Student: How can a nanobody hold a largely helical surface that mixes greasy patches with acidic and polar side chains? The target is a MATH domain-containing protein from Brassicaceae.

Target sequence: MGLEFRAKNQHLRTACMNVLLSLIETLCQSPQELSEEDLVEADNALAYMKDAGFKVDWLKKKLEEVK

Starting nanobody: QVQLVESGGGLVQAGGSLRLSCAASGNISSLHVMGWYRQTPGSQRELVATIAALGGRYAGNTNYVDSVKGRFTISGDNAKNTVYLQMSSLKPEDTAVYYCNLFQFGRYDGAAEDYWGQGTQVTVSS

Predicted complex (target, then binder):
Amino acid sequence: MGLEFRAKNQHLRTACMNVLLSLIETLCQSPQELSEEDLVEADNALAYMKDAGFKVDWLKKKLEEVK
Amino acid sequence: QVQLVESGGGLVQAGGSLRLSCAASGNISSLHVMGWYRQTPGSQRELVATIAALGGRYAGNTNYVDSVKGRFTISGDNAKNTVYLQMSSLKPEDTAVYYCNLFQFGRYDGAAEDYWGQGTQVTVSS
């Protein structure tokens, strides 16, 4: 993999990790704060992260429980 | 379409403090990440700090590069869609152009949305 490719992955990885940690905290502690639109955006984020190689199936299940 | 406007850069003596602001406007998702990156001539743009928002709030999910831990603090104001970088104990090595970044997930196949500000210069004199 080229240097440009690796650098882009690091930025995307950092952003995805922040989103993931934020989703974990909210879904485990205060899921009632999420609106219907927030749940759609969370689904989109988890789908992207799964395609990018993050292990998020357990969190997708947690999100479905909140719905 | 998101616009990012940075402010608060300038010249400061070593050991001093600055507070950068980044105001975001446009179609901003309730789930997004804002952050600060910096760049010196001849180098790649590098991470400084990030903060995530969910449910209309900036939560305590922050990330910092090791070289600024304990000196810089990122925070957000949900009502203003604005994030701040409080920089303390500044060193000449912190001299750089600081860029605000907003990352969010669109409904595109395989694509995320990534927006950058114009940059603000921070110069730390010895």

Tutor: It has to cover the greasy parts while leaving the polar groups with partners or water. All structures and outcomes here are computed from predicted interfaces, not measured. Numbering runs sequentially along each chain, without an antibody scheme. Every substitution is in the binder, and each mutant is built on and compared with the incumbent, the best design so far.

Student: Does L31->Y with F105->L strengthen or weaken the modelled complex?

Tutor: It weakens it. In CDR1, Y31 reaches target L23, D38 and A42 but gives up target V19 and a backbone hydrogen bond to E41. In CDR3, L105 keeps target A45 and Y48 and adds M49, yet also leaves V19. Uncovering that valine may be the cost.

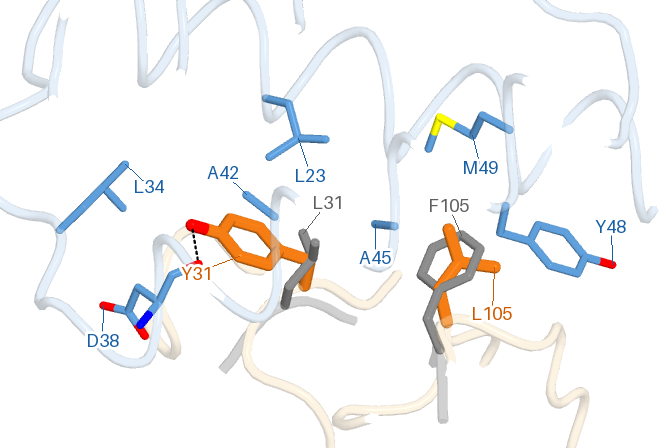
L31->Y and F105->L near target L23, D38, A45 and Y48, with old side chains gray, new ones orange and target residues blue. Here and below, any dashes link polar atoms that lie close in one sampled model; a bond that most other predictions lack is treated as absent in the text.

Student: What is the predicted impact of S30->I, G55->D and R57->K?

Tutor: Binding strength falls sharply, and the model cannot place the binder reliably. Isoleucine lacks the hydroxyl that S30 offers target D38 and E41, while D55 would bring an acid near D38. R57 is the salt-bridge partner of target E33. Any of these changes could contribute.

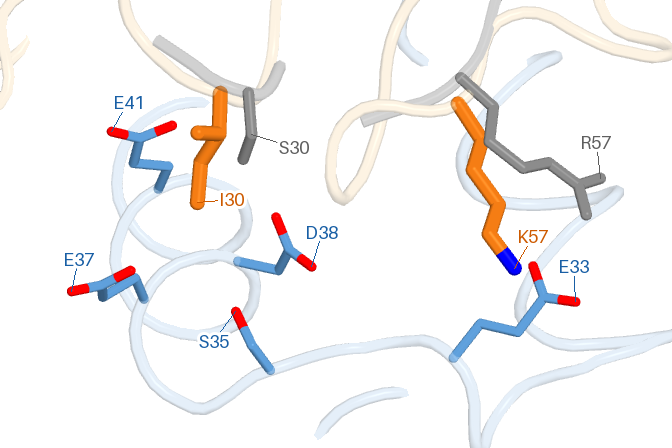
S30->I and R57->K with target E33, D38 and E41.

Student: Would V33->I with A112->G be expected to bind better or worse?

Tutor: Worse. I33 adds target V19 to its contacts with A15 and N18, but G112 has no side chain to rest against target Y48. Binder S30 and L31 also lose hydrogen bonds to target E41, so CDR1 may have shifted.

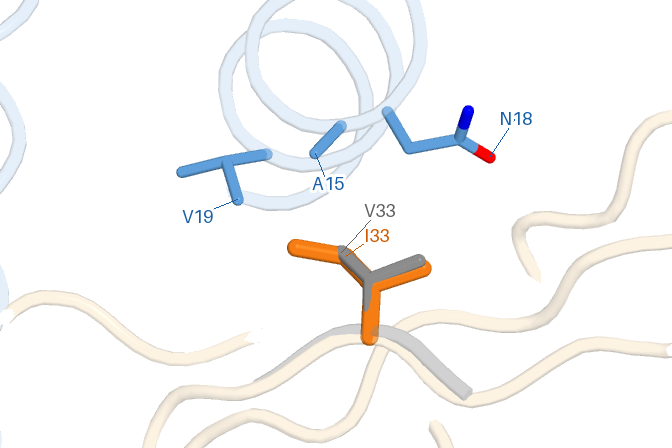
V33->I with target A15, N18 and V19.

Student: Which way do T50->Y, R57->N and F103->Y shift predicted affinity?

Tutor: Steeply downward, with no dependable pose. In the incumbent, T50 hydrogen-bonds to target N18, R57 pairs with E33, and F103 lies against L12 and A15. The tyrosines might crowd the helix, but that is only an inference.

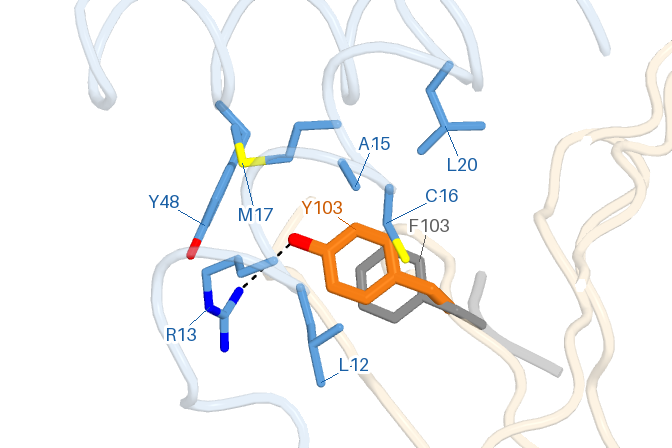
F103->Y with target L12, A15 and C16.

Student: Do L31->K, V33->I and G110->R enhance predicted binding?

Tutor: No, they reduce it greatly, and the binder's position becomes uncertain. K31 puts a charge where leucine covers target V19, and R110 adds bulk near target Y48. Positive charge alone seems insufficient, even with target E41 nearby.

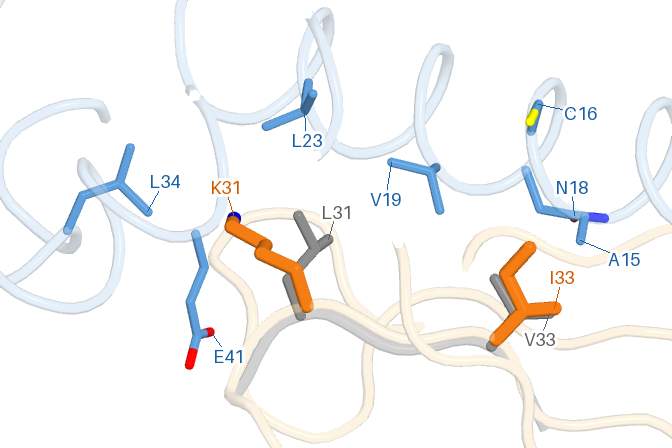
L31->K and V33->I, laid onto the incumbent's pose, with target A15, V19 and E41.

Student: Would R57->K with F103->V hurt the modelled grip?

Tutor: No, it would improve it, and this becomes the incumbent. K57 loses the salt bridge to target E33, which therefore looks dispensable. V103 covers target L12 and A15 with less bulk, while binder L31 gains target A42 and binder F105 gains N44. Valine may let the surfaces settle together, though neither substitution is tested alone.

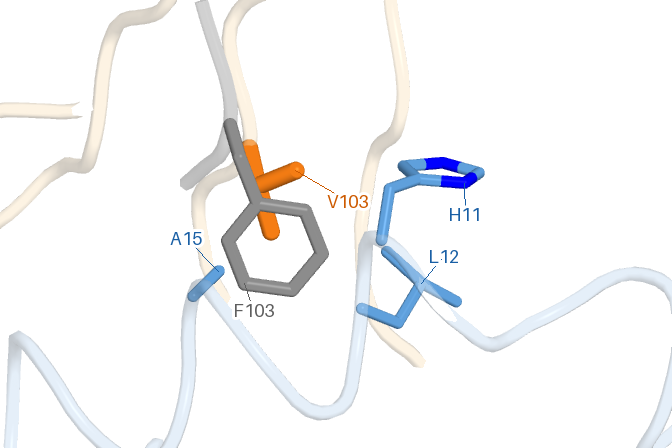
F103->V with target H11, L12 and A15.

Student: Does V33->M with N101->K strengthen or weaken the predicted complex?

Tutor: It weakens it greatly. M33 touches the same target residues as valine, A15 and N18. K101 moves against target H11, and binder D114 loses both its hydrogen bond and its packing there. Lysine may disrupt that polar pairing.

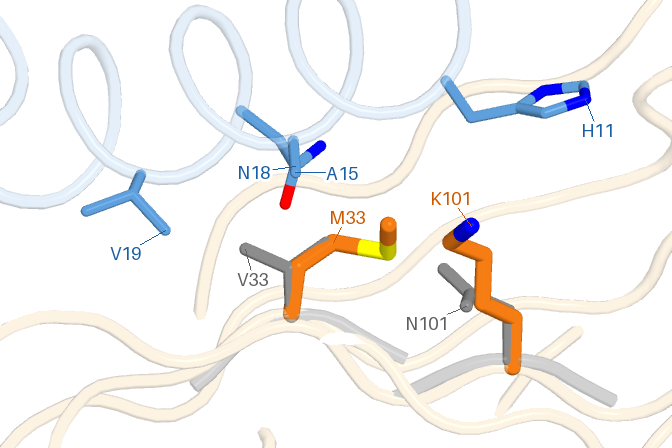
V33->M and N101->K with target H11, A15 and N18.

Student: How do T50->K, G55->Y and G106->E affect computed binding strength?

Tutor: It decreases a great deal. K50 stays against target T14 but drops the hydrogen bond to N18, Y55 leans on target D38, and E106 finds no lasting partner. Binder S30 and L31 lose hydrogen bonds to target E41, perhaps because the tyrosine intrudes nearby.

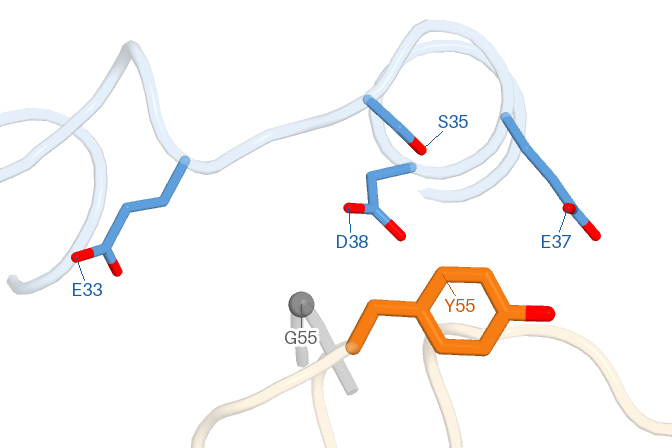
G55->Y with target E33, E37 and D38.

Student: Would L31->K with D114->S be expected to bind better or worse?

Tutor: Far worse, with no trustworthy placement. Lysine again replaces the leucine covering target V19, and serine removes the carboxylate available to target H11. Both mutants carrying K31 fare badly, but each has other substitutions.

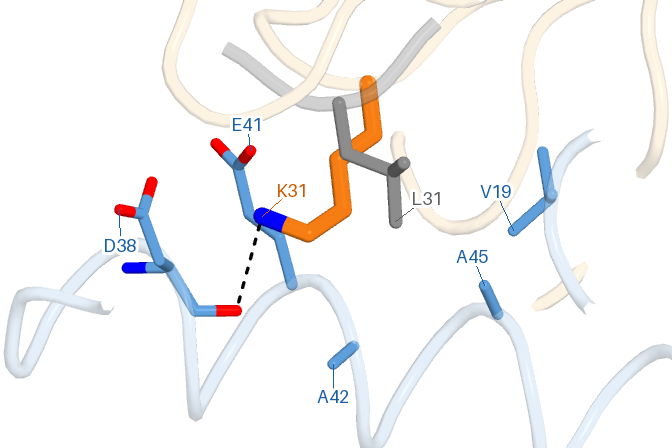
L31->K with target V19, E41 and A42.

Student: Where do T50->L and R107->H take predicted affinity?

Tutor: In neither direction, so the incumbent stays. L50 keeps target T14 without hydrogen-bonding to N18, which suggests that bond is optional. R107 only grazes target V40 and N44, so H107 has little to lose by drifting away.

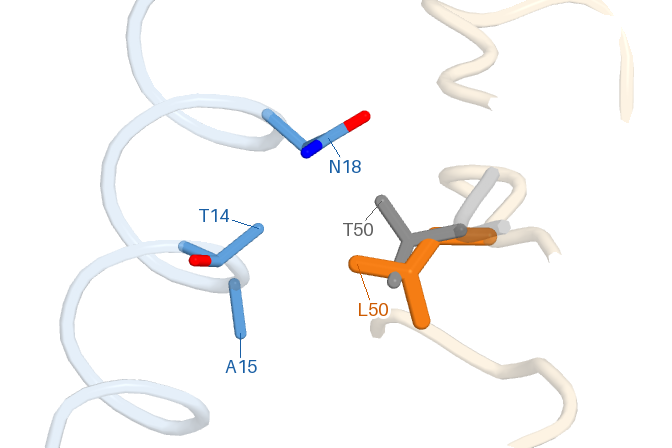
T50->L with target T14, A15 and N18.

Student: Does A52->P with L54->R enhance modelled binding?

Tutor: No, it reduces it heavily. Both sit in CDR2, where P52 largely withdraws from target N18. R54 gains a hydrogen bond to target T26 and a salt bridge to E33, but abandons S22, L23 and L34. The polar gains may not repay the lost hydrophobic cover, and proline could also distort the loop.

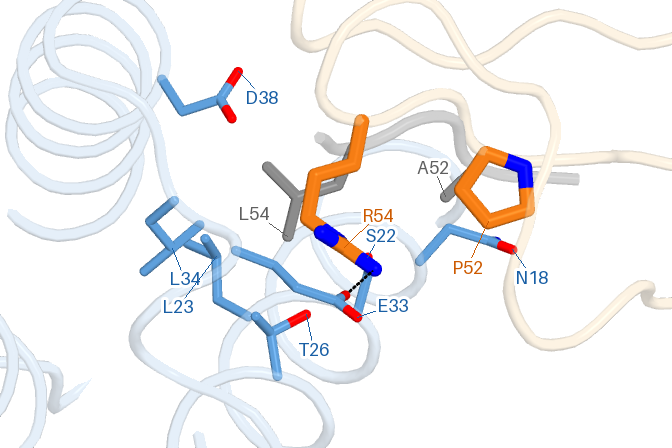
A52->P and L54->R with target N18, L23, T26, E33 and L34.

Student: Would T50->V with F105->V hurt the predicted grip?

Tutor: Yes, severely. V50 loses target T14 and the hydrogen bond to N18, and binder V33 also leaves N18. V105 retains target N44, A45 and Y48 but misses V19. As with leucine at 105, a smaller side chain seems unable to span the patch.

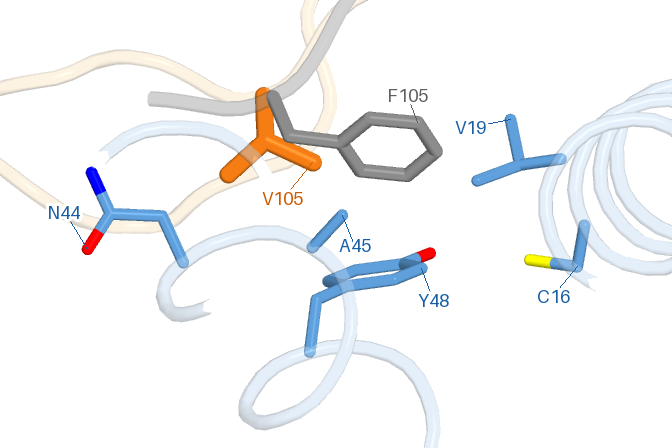
F105->V with target V19, A45 and Y48.

Student: Does S30->E with A112->V strengthen or weaken the computed complex?

Tutor: It strengthens it, giving a new incumbent. E30 keeps the backbone hydrogen bond to target E41 but trades serine's side-chain bonds for a place beside the like charges of target E37 and D38. V112 offers target Y48 more hydrophobic surface than alanine, and binder G55 and R107 gain backbone hydrogen bonds to target D38 and N44, respectively. These may outweigh the repulsion.

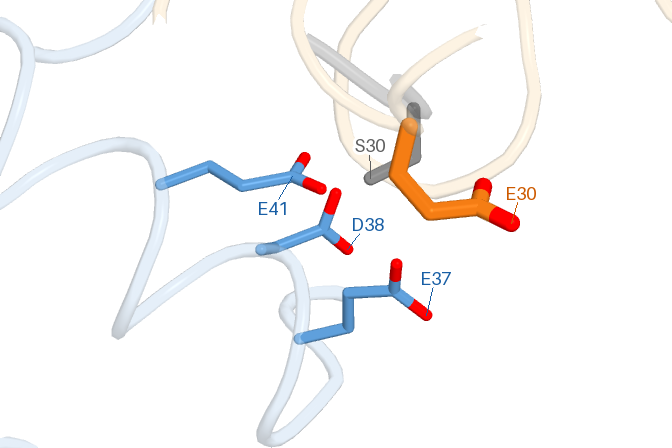
S30->E with target E37, D38 and E41.

Student: What is the predicted impact of E30->Y with L31->N?

Tutor: Binding strength decreases sharply. Y30 removes the repulsion and lies against target D38 and E41, but N31 keeps only its backbone bond to E41, losing V19 and A42. Binder L54 also leaves target L34 and D38. Asparagine is probably too polar for leucine's seat.

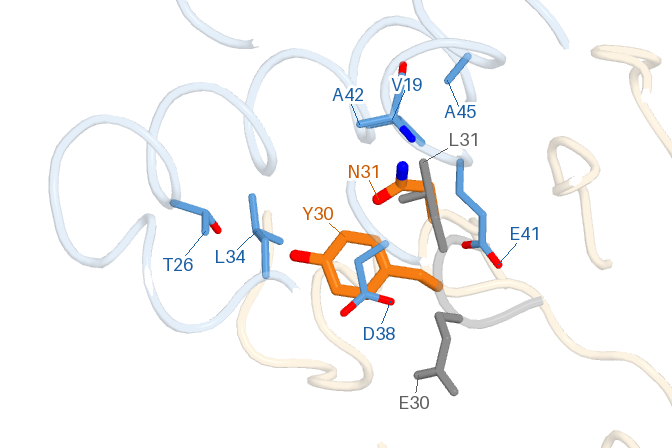
E30->Y and L31->N with target V19, D38, E41 and A42.

Student: Would T50->L with D109->Y be expected to bind better or worse?

Tutor: Worse. L50 swaps the hydrogen bond with target N18 for contact with T14, and Y109 settles on target N44 and A47, which aspartate only brushes. The contacts do not readily explain the decline. L50 is tolerated in an earlier mutant, which casts some suspicion on Y109.

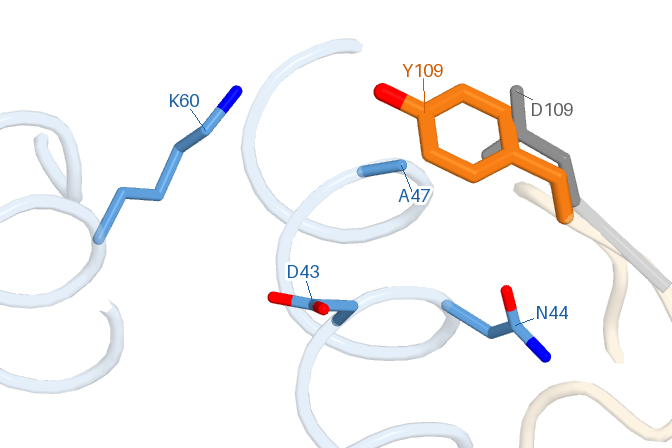
D109->Y with target D43, N44 and A47.

Student: Which way do E30->S, Q104->D and D109->S shift predicted affinity?

Tutor: Upward, making this the incumbent. S30 recovers its hydrogen bonds to target D38 and E41 and ends the charge conflict. Position 104 has no stable target contact before or after, and 109 still only skims target N44 and A47. Binder F105 gains target A15, C16 and V19. Serine 30 is an appealing explanation, but the other substitutions could reshape CDR3.

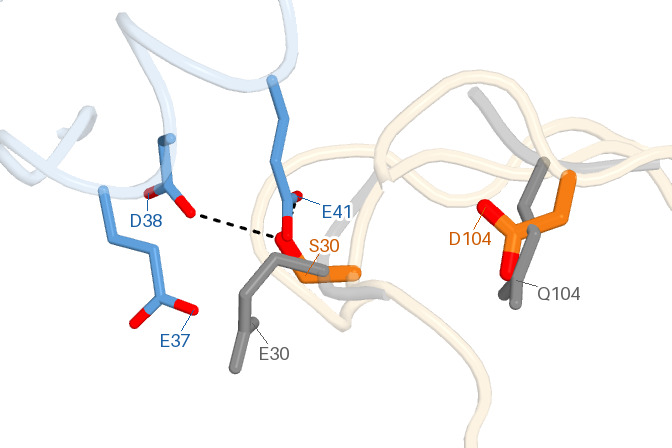
E30->S and Q104->D with target E37, D38 and E41.

Student: Does L31->M with V33->P enhance predicted binding?

Tutor: No, it reduces it. M31 keeps leucine's contacts and adds target A42. P33 trades target N18 for V19, and binder N61 loses its backbone hydrogen bond to N18. The loss around N18, or proline's constraint on CDR1, may be responsible.

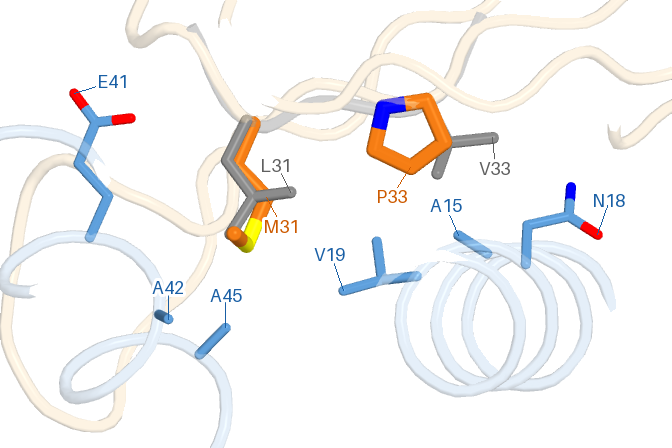
L31->M and V33->P with target A15, N18, V19 and E41.

Student: Which design is best overall?

Tutor: The one carrying R57->K, F103->V, Q104->D, D109->S and A112->V, with serine back at 30. It is predicted to bind far better than the start, with a confidently modelled interface.

Final nanobody: QVQLVESGGGLVQAGGSLRLSCAASGNISSLHVMGWYRQTPGSQRELVATIAALGGKYAGNTNYVDSVKGRFTISGDNAKNTVYLQMSSLKPEDTAVYYCNLVDFGRYSGAVEDYWGQGTQVTVSS

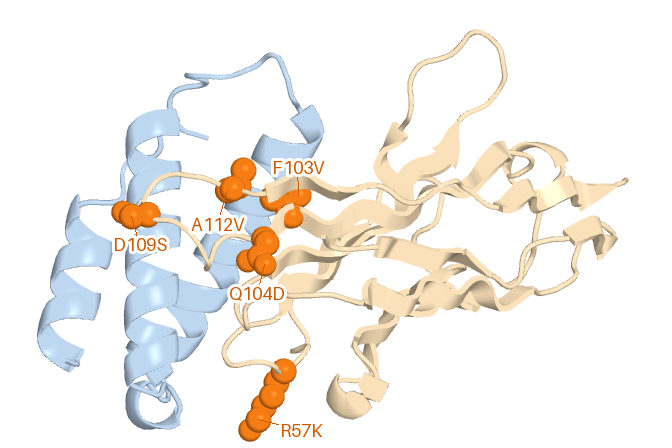
The final complex, with the target pale blue, the binder pale orange and side chains that differ from the start as orange spheres.

Student: So what does this target want from a binder?

Tutor: The predictions favor well-fitted hydrophobic side chains at the core: binder L31 on target V19, L54 on L23 and L34, and aromatic F105 stretching from A15 to Y48. Compact valines suit 33 against target A15 and N18, 103 against L12 and A15, and 112 against Y48.

Around that core they favor matched polar groups: binder S30 for target D38 and E41, N61 for N18 and E25, and D114 for H11, which binder Y37 and W116 flank. The bond from binder T50 to target N18 and the salt bridge from 57 to E33 look optional.

They disfavor charged or polar replacements at 31 and 54, smaller side chains at 105, lysine at 101 and proline at 33 or 52. Because the substitutions come in groups, these preferences remain inferences.